Q: How does a small protein grip a surface that mixes aromatic rings, charged side chains and exposed backbone, when polar groups must give up water to make contact? The target is flavodoxin from Dialister, and the binder is a 79-residue minibinder.

Target sequence: MMKFLIVYSSRTGNTRQVAEALYAAAPDGSTISNVETAPTADGYDVIFVGYWMDRGTADEKSKAYLRTLTKKKVVLFETMGASPASEHAYTGFANAATCLSEGNTIMGVLAIQGAVDPALIAMMRKMPAGSAHNTGEMEKTTEEAAKHPDAADLEKAKAYMEAFTAKYEKYYGKK

Starting binder: MSKVDKAIEEAKKEAREIAKELGLDPKSTPVIVEFSEGIPLPPKSSKVYESKDPKKPMFNFESLNSALVPVDLSEALKQ

Here is the predicted structure of the unmutated complex.
Amino acid sequence: MMKFLIVYSSRTGNTRQVAEALYAAAPDGSTISNVETAPTADGYDVIFVGYWMDRGTADEKSKAYLRTLTKKKVVLFETMGASPASEHAYTGFANAATCLSEGNTIMGVLAIQGAVDPALIAMMRKMPAGSAHNTGEMEKTTEEAAKHPDAADLEKAKAYMEAFTAKYEKYYGKK
Amino acid sequence: MSKVDKAIEEAKKEAREIAKELGLDPKSTPVIVEFSEGIPLPPKSSKVYESKDPKKPMFNFESLNSALVPVDLSEALKQ
């Protein structure tokens, strides 16, 4: 029986909610853990690593964890204030991926939109009007992000895990 | 090593060669194996470099001086 390890780093709970949705659909024997208390990755078939976007990149705790992985199959999931369809999501995946040594394999990625930290919003509003961090576009993105992660987002995470598990079984299950 | 694992390692090797052709650091060029249909295409405004093989697209991220090379494993393993 395949089993997965789901490790998350979460500041405001967004990433934890996504990790919990993935875990609810994960194979029996799978484990969920906060990054700070993660068990050994040894013995798990795939390691799902979830991070929040800290100023355009994965948070530092998540990056430190990714650097510890050797010869693992990894899935990255991220929560961010911007649209998951944006180039910003791909920049986040690429940045996180540079933390993984060559022997690891990235088996998939998932982006979910989530509410921006209120403390960060307050800081950005103190910047000059019209700056890149205090524009009408920033305001619209923040308003949209506040609606997420919603039930539909969490269902996307469950569906992702279900599809991933089925395909993993297709390719590896005949061993 | 399984047939799947061998296909993954060959795809990684090819991705590294593409990175070298584009002047990128091969060690910074991640390879994503597409297991689920969960990798959306980037927006049309994104800077995407296509490899010479249209089945192996490459996403170049100028801000990171790196690339992301998705690989459709299901195509690599069709009999």

A: In general, it covers nonpolar surface and finds new partners for the polar groups it buries. Every structure and binding outcome discussed here is a computational prediction, with no measurement behind it. Each mutant is built from the best design so far, the incumbent, and compared with it.

Q: What does F35→K do in the binder?

A: The predicted effect is strongly negative. F35, on a loop, nestles among the target's M107, F164, K167, Y168, Y171 and Y172, and its backbone hydrogen-bonds to K167. The mutant cannot be placed reliably, so its contacts are unknown. Presumably this largely aromatic pocket cannot repay the cost of burying lysine's charge.

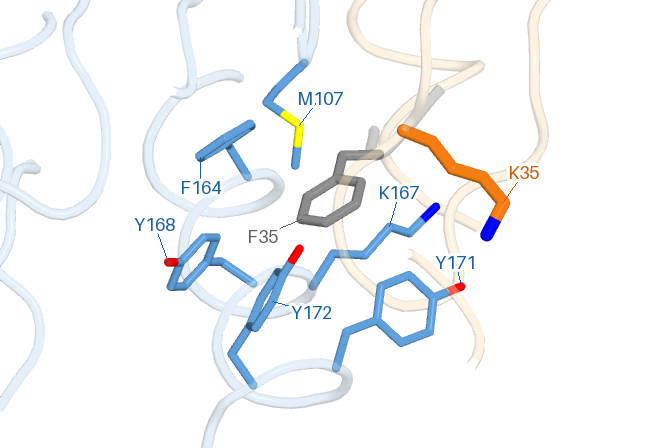
F35→K overlaid on the earlier pose, with the old side chain gray, the new one orange, and target M107, F164, K167, Y168, Y171 and Y172 blue. These views use one predicted model apiece and draw its polar contacts as dashes; the text counts only contacts that most of the models share.

Q: And E9→D, in the first helix?

A: The predicted effect is neutral. Glutamate only grazes target T105, and the shorter aspartate keeps the charge without any lasting contact. Binder I8 also loses its contact with target M107, at no evident cost.

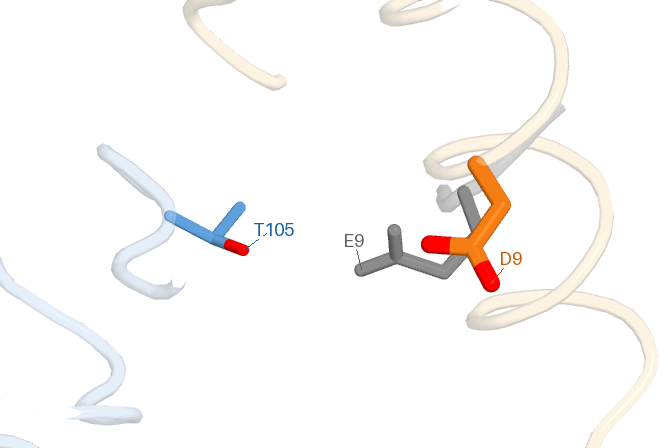
E9→D beside target T105.

Q: What about I32→L, in the first strand?

A: The mutant is about as likely to bind, by the model. Isoleucine rests against target I106, while leucine reaches both I106 and G108. Either nonpolar shape seems to serve, so I32 stays.

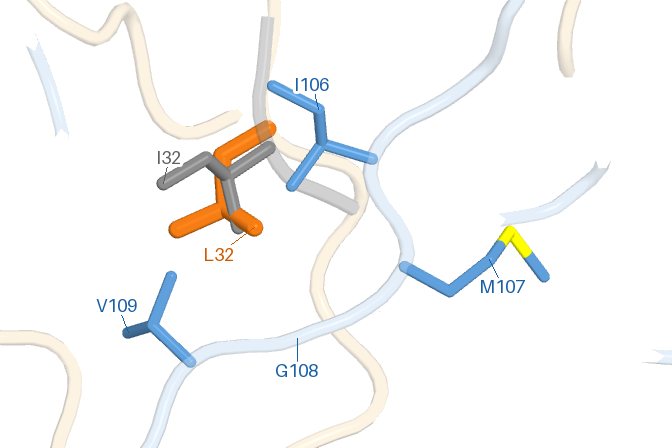
I32→L with target I106, M107, G108 and V109.

Q: How does R16→P fare?

A: It is less likely to bind, by the model. R16 lies against target E102 and forms a salt bridge with it, whereas the mutant's placement is uncertain. Proline removes the charge and may also distort the first helix, since it lacks a backbone amide hydrogen. This mutation cannot separate those causes.

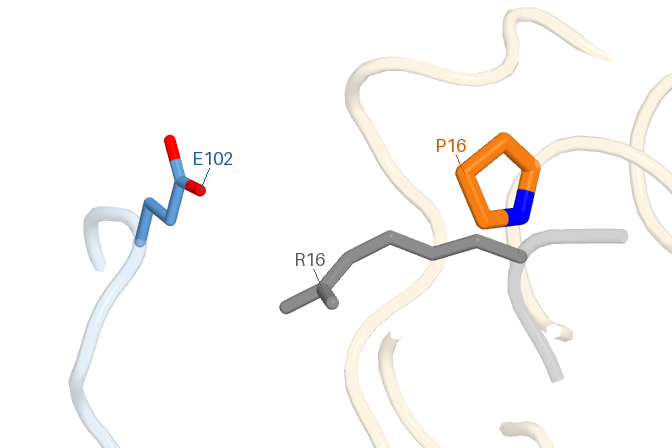
R16→P near target E102.

Q: What happens with S66→A, in the third strand?

A: The prediction is essentially unchanged. Both residues just brush target A94, suggesting that the hydroxyl adds little in this design. Binder P40 loses contact with target Y90, and the starting design remains the incumbent.

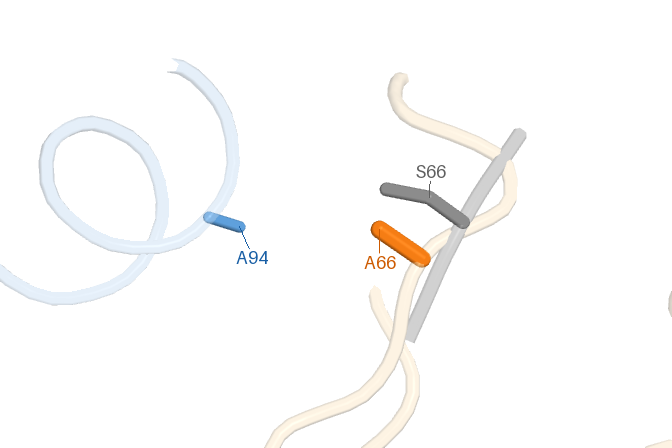
S66→A beside target A94.

Q: And P70→I, along the same strand?

A: The predicted effect is positive. Proline has no consistent target partner, but isoleucine leans against target Y90. A branched hydrocarbon can cover part of a tyrosine ring and also suits a strand better than proline, so either property may help. This mutant becomes the incumbent.

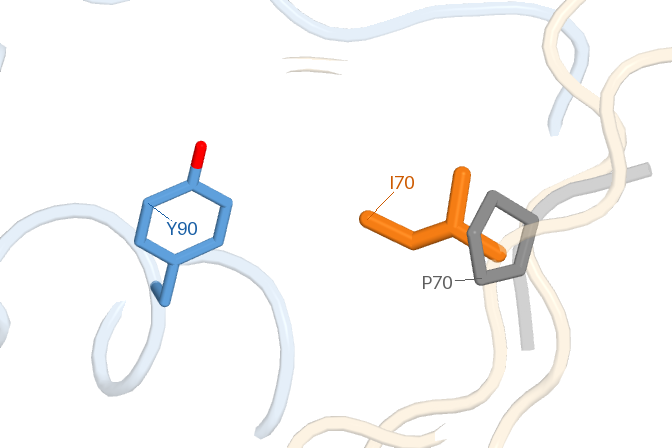
P70→I with target Y90.

Q: What comes of E34→D, in the first strand?

A: By the model, binding is about equally likely. Glutamate skims target M107, G108 and V109, and aspartate no longer reaches them consistently. Those glancing contacts appear dispensable, and the mutation is not kept.

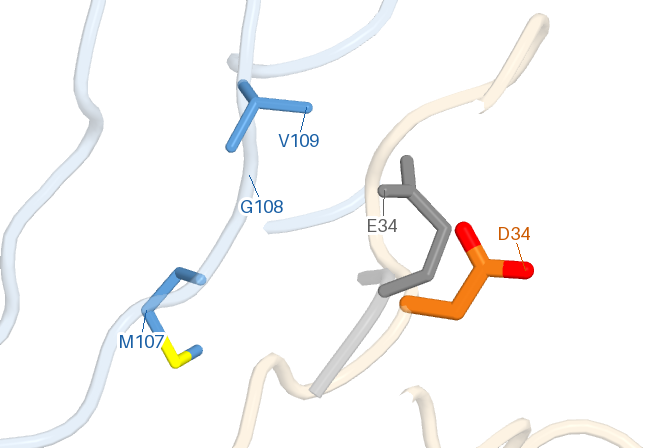
E34→D near target M107, G108 and V109.

Q: What does E9→L do?

A: Its predicted effect is negative. Leucine loses the faint contact with target T105, although binder K12 and F61 gain packing against target T105 and T91, respectively. Aspartate loses the same faint contact harmlessly, so the contacts do not explain this result. The position may prefer a charged, water-friendly side chain.

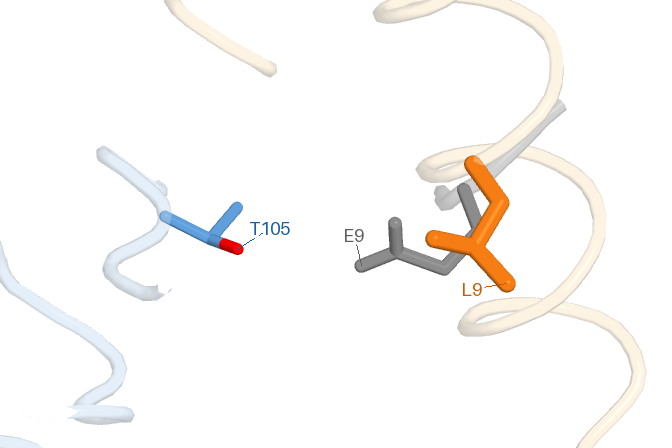
E9→L beside target T105.

Q: How about L64→K, in a loop?

A: This mutant is more likely to bind, by the model. Leucine only brushes target E87, and lysine has no persistent partner, so no salt bridge can be credited. Elsewhere, the binder's S36 backbone gains a hydrogen bond to target K167, and binder E37 and F61 meet target A163 and T91, respectively. Binder I8 and V33 lose contact with target T105, and binder K12 loses a hydrogen bond to the target's E102 backbone. The benefit may come from a subtle resettling of the interface. K64 joins I70 in the incumbent.

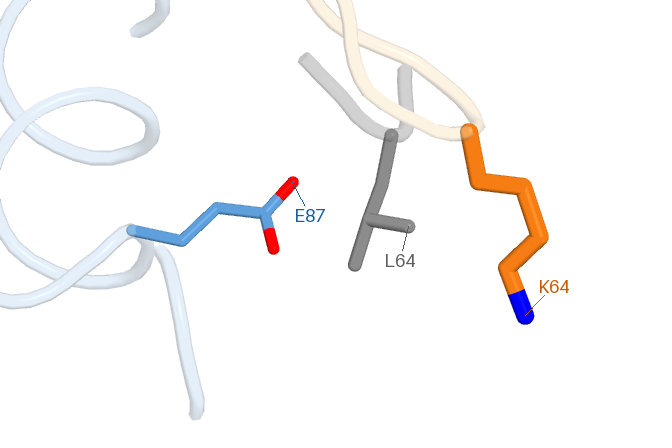
L64→K near target E87.

Q: And V4→I, in the first helix?

A: The predicted effect is neutral. Both side chains sit against target Y171 and Y172, so valine seems large enough already. Binder I39 gains a contact with target V109 without evident benefit, and V4 stays.

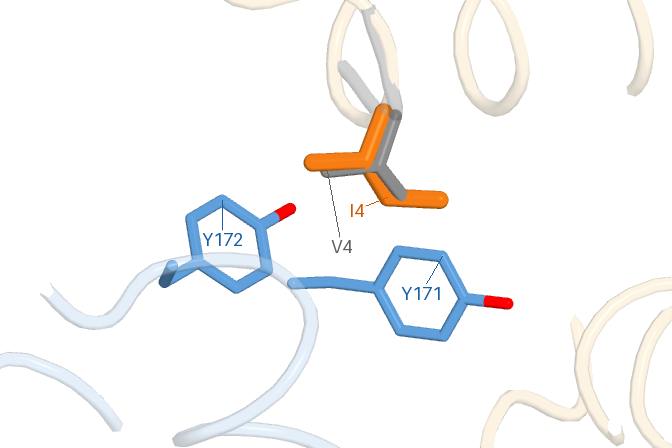
V4→I with target Y171 and Y172.

Q: What follows from L41→Y, in a loop?

A: Here the predicted effect is positive. Leucine scarcely reaches target Y90, whereas tyrosine lies against target P84 and A85 and makes a backbone hydrogen bond to Y90. Binder P40 gives up its own backbone bond to Y90, while binder K44 gains one to target E87. The larger ring plausibly covers surface beyond leucine's reach and helps seat the loop. Y41 is carried forward.

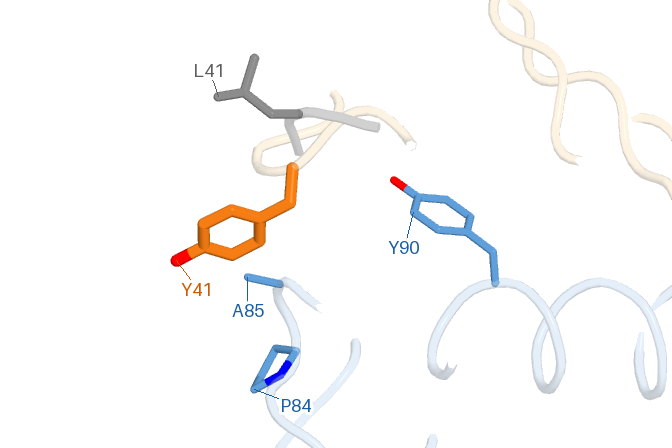
L41→Y with target P84, A85 and Y90.

Q: What about F61→I, in the second strand?

A: It is much less likely to bind, by the model. Phenylalanine spans target E87, Y90 and T91, but isoleucine retains only Y90. Binder S36 loses its bond to target K167, and binder Y41 loses both its contact with target A85 and its bond to Y90. New contacts from binder P43 and S63 to target E87 apparently do not compensate.

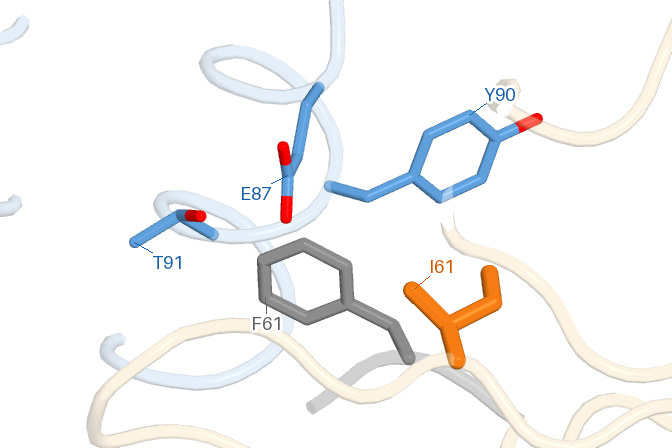
F61→I with target E87, Y90 and T91.

Q: And F61→L?

A: The predicted effect is again strongly negative. Leucine likewise keeps only target Y90. Binder I8 and K12 gain contacts, but binder D5 and E37 lose packing, and F35 loses its backbone bond to target M107. Since both aliphatic shapes fall short, the breadth of the flat aromatic ring probably matters.

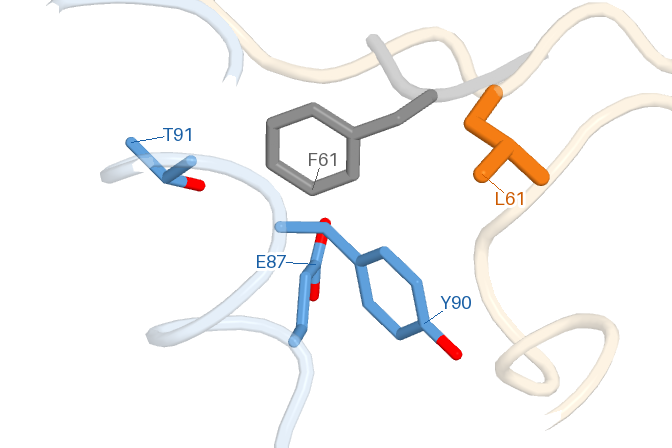
F61→L with target E87, Y90 and T91.

Q: How does I39→R turn out?

A: Binding becomes far less likely, by the model. This loop isoleucine lightly touches target Y90 and V109, while arginine finds no stable partner. Binder K44 loses its backbone bond to target E87, although P43 gains contact there. A long, charged side chain may unsettle the loop beside this nonpolar surface, but the contacts hardly explain so large a drop.

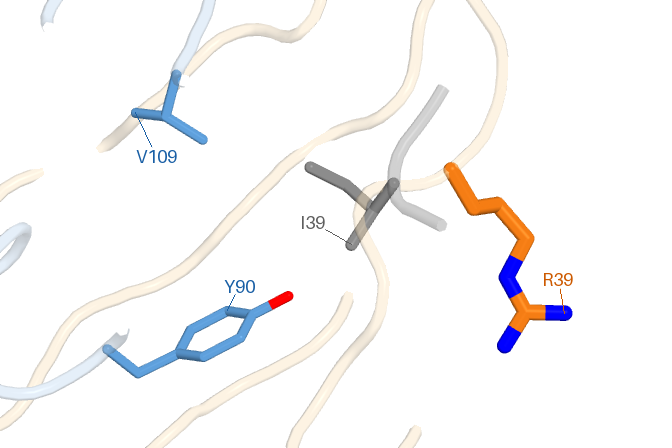
I39→R near target Y90 and V109.

Q: What does E9→F do?

A: It has a large negative predicted effect. Phenylalanine loses the slight contact with target T105 and establishes no other, which leaves the penalty unexplained. With aspartate tolerated and both leucine and phenylalanine disfavored, albeit in different incumbents, a preference for an acidic or polar residue is a reasonable inference.

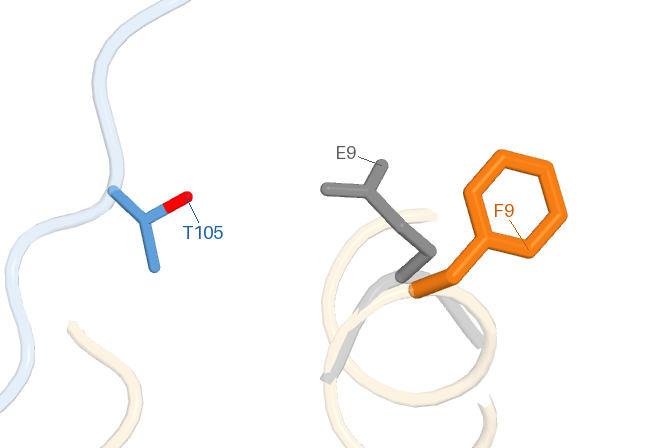
E9→F beside target T105.

Q: Which design comes out best overall?

A: The incumbent carrying P70→I, L64→K and L41→Y. By the model, it is far more likely to bind than the starting design, and its interface is predicted with confidence.

Final binder: MSKVDKAIEEAKKEAREIAKELGLDPKSTPVIVEFSEGIPYPPKSSKVYESKDPKKPMFNFESKNSALVIVDLSEALKQ

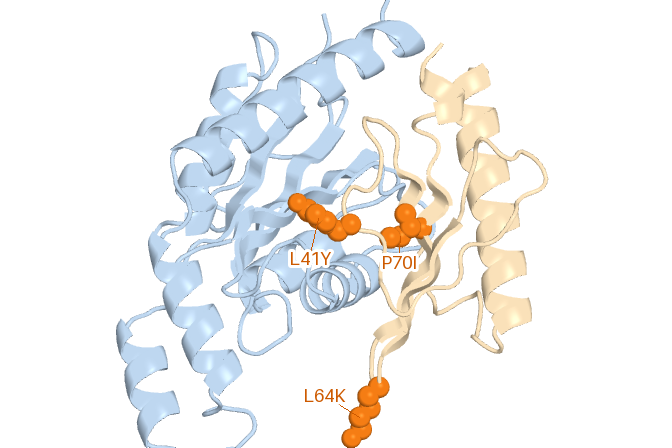
The whole final complex, with the target pale blue, the binder pale orange, and the side chains changed by L41→Y, L64→K and P70→I as orange spheres.

Q: So what does this target want from a binder?

A: The predictions favor aromatic side chains on two patches. Binder F35 fills the pocket around target M107, F164, Y168, Y171 and Y172. Around target Y90, they favor phenylalanine at binder position 61, supported by tyrosine at 41 and isoleucine at 70. Aliphatic residues suffice at binder positions 4 and 32.

Polar contacts complete the modelled interface. The backbones of binder V33 and F35 pair with target I106 and M107, while binder D5 and R16 form salt bridges with target K73 and E102. Lysine is favored over leucine at binder position 64, apparently indirectly.

On the binder, the predictions argue against lysine at 35, arginine at 39, proline at 16, aliphatic replacements for the ring at 61, and bulky nonpolar residues in place of the acid at 9.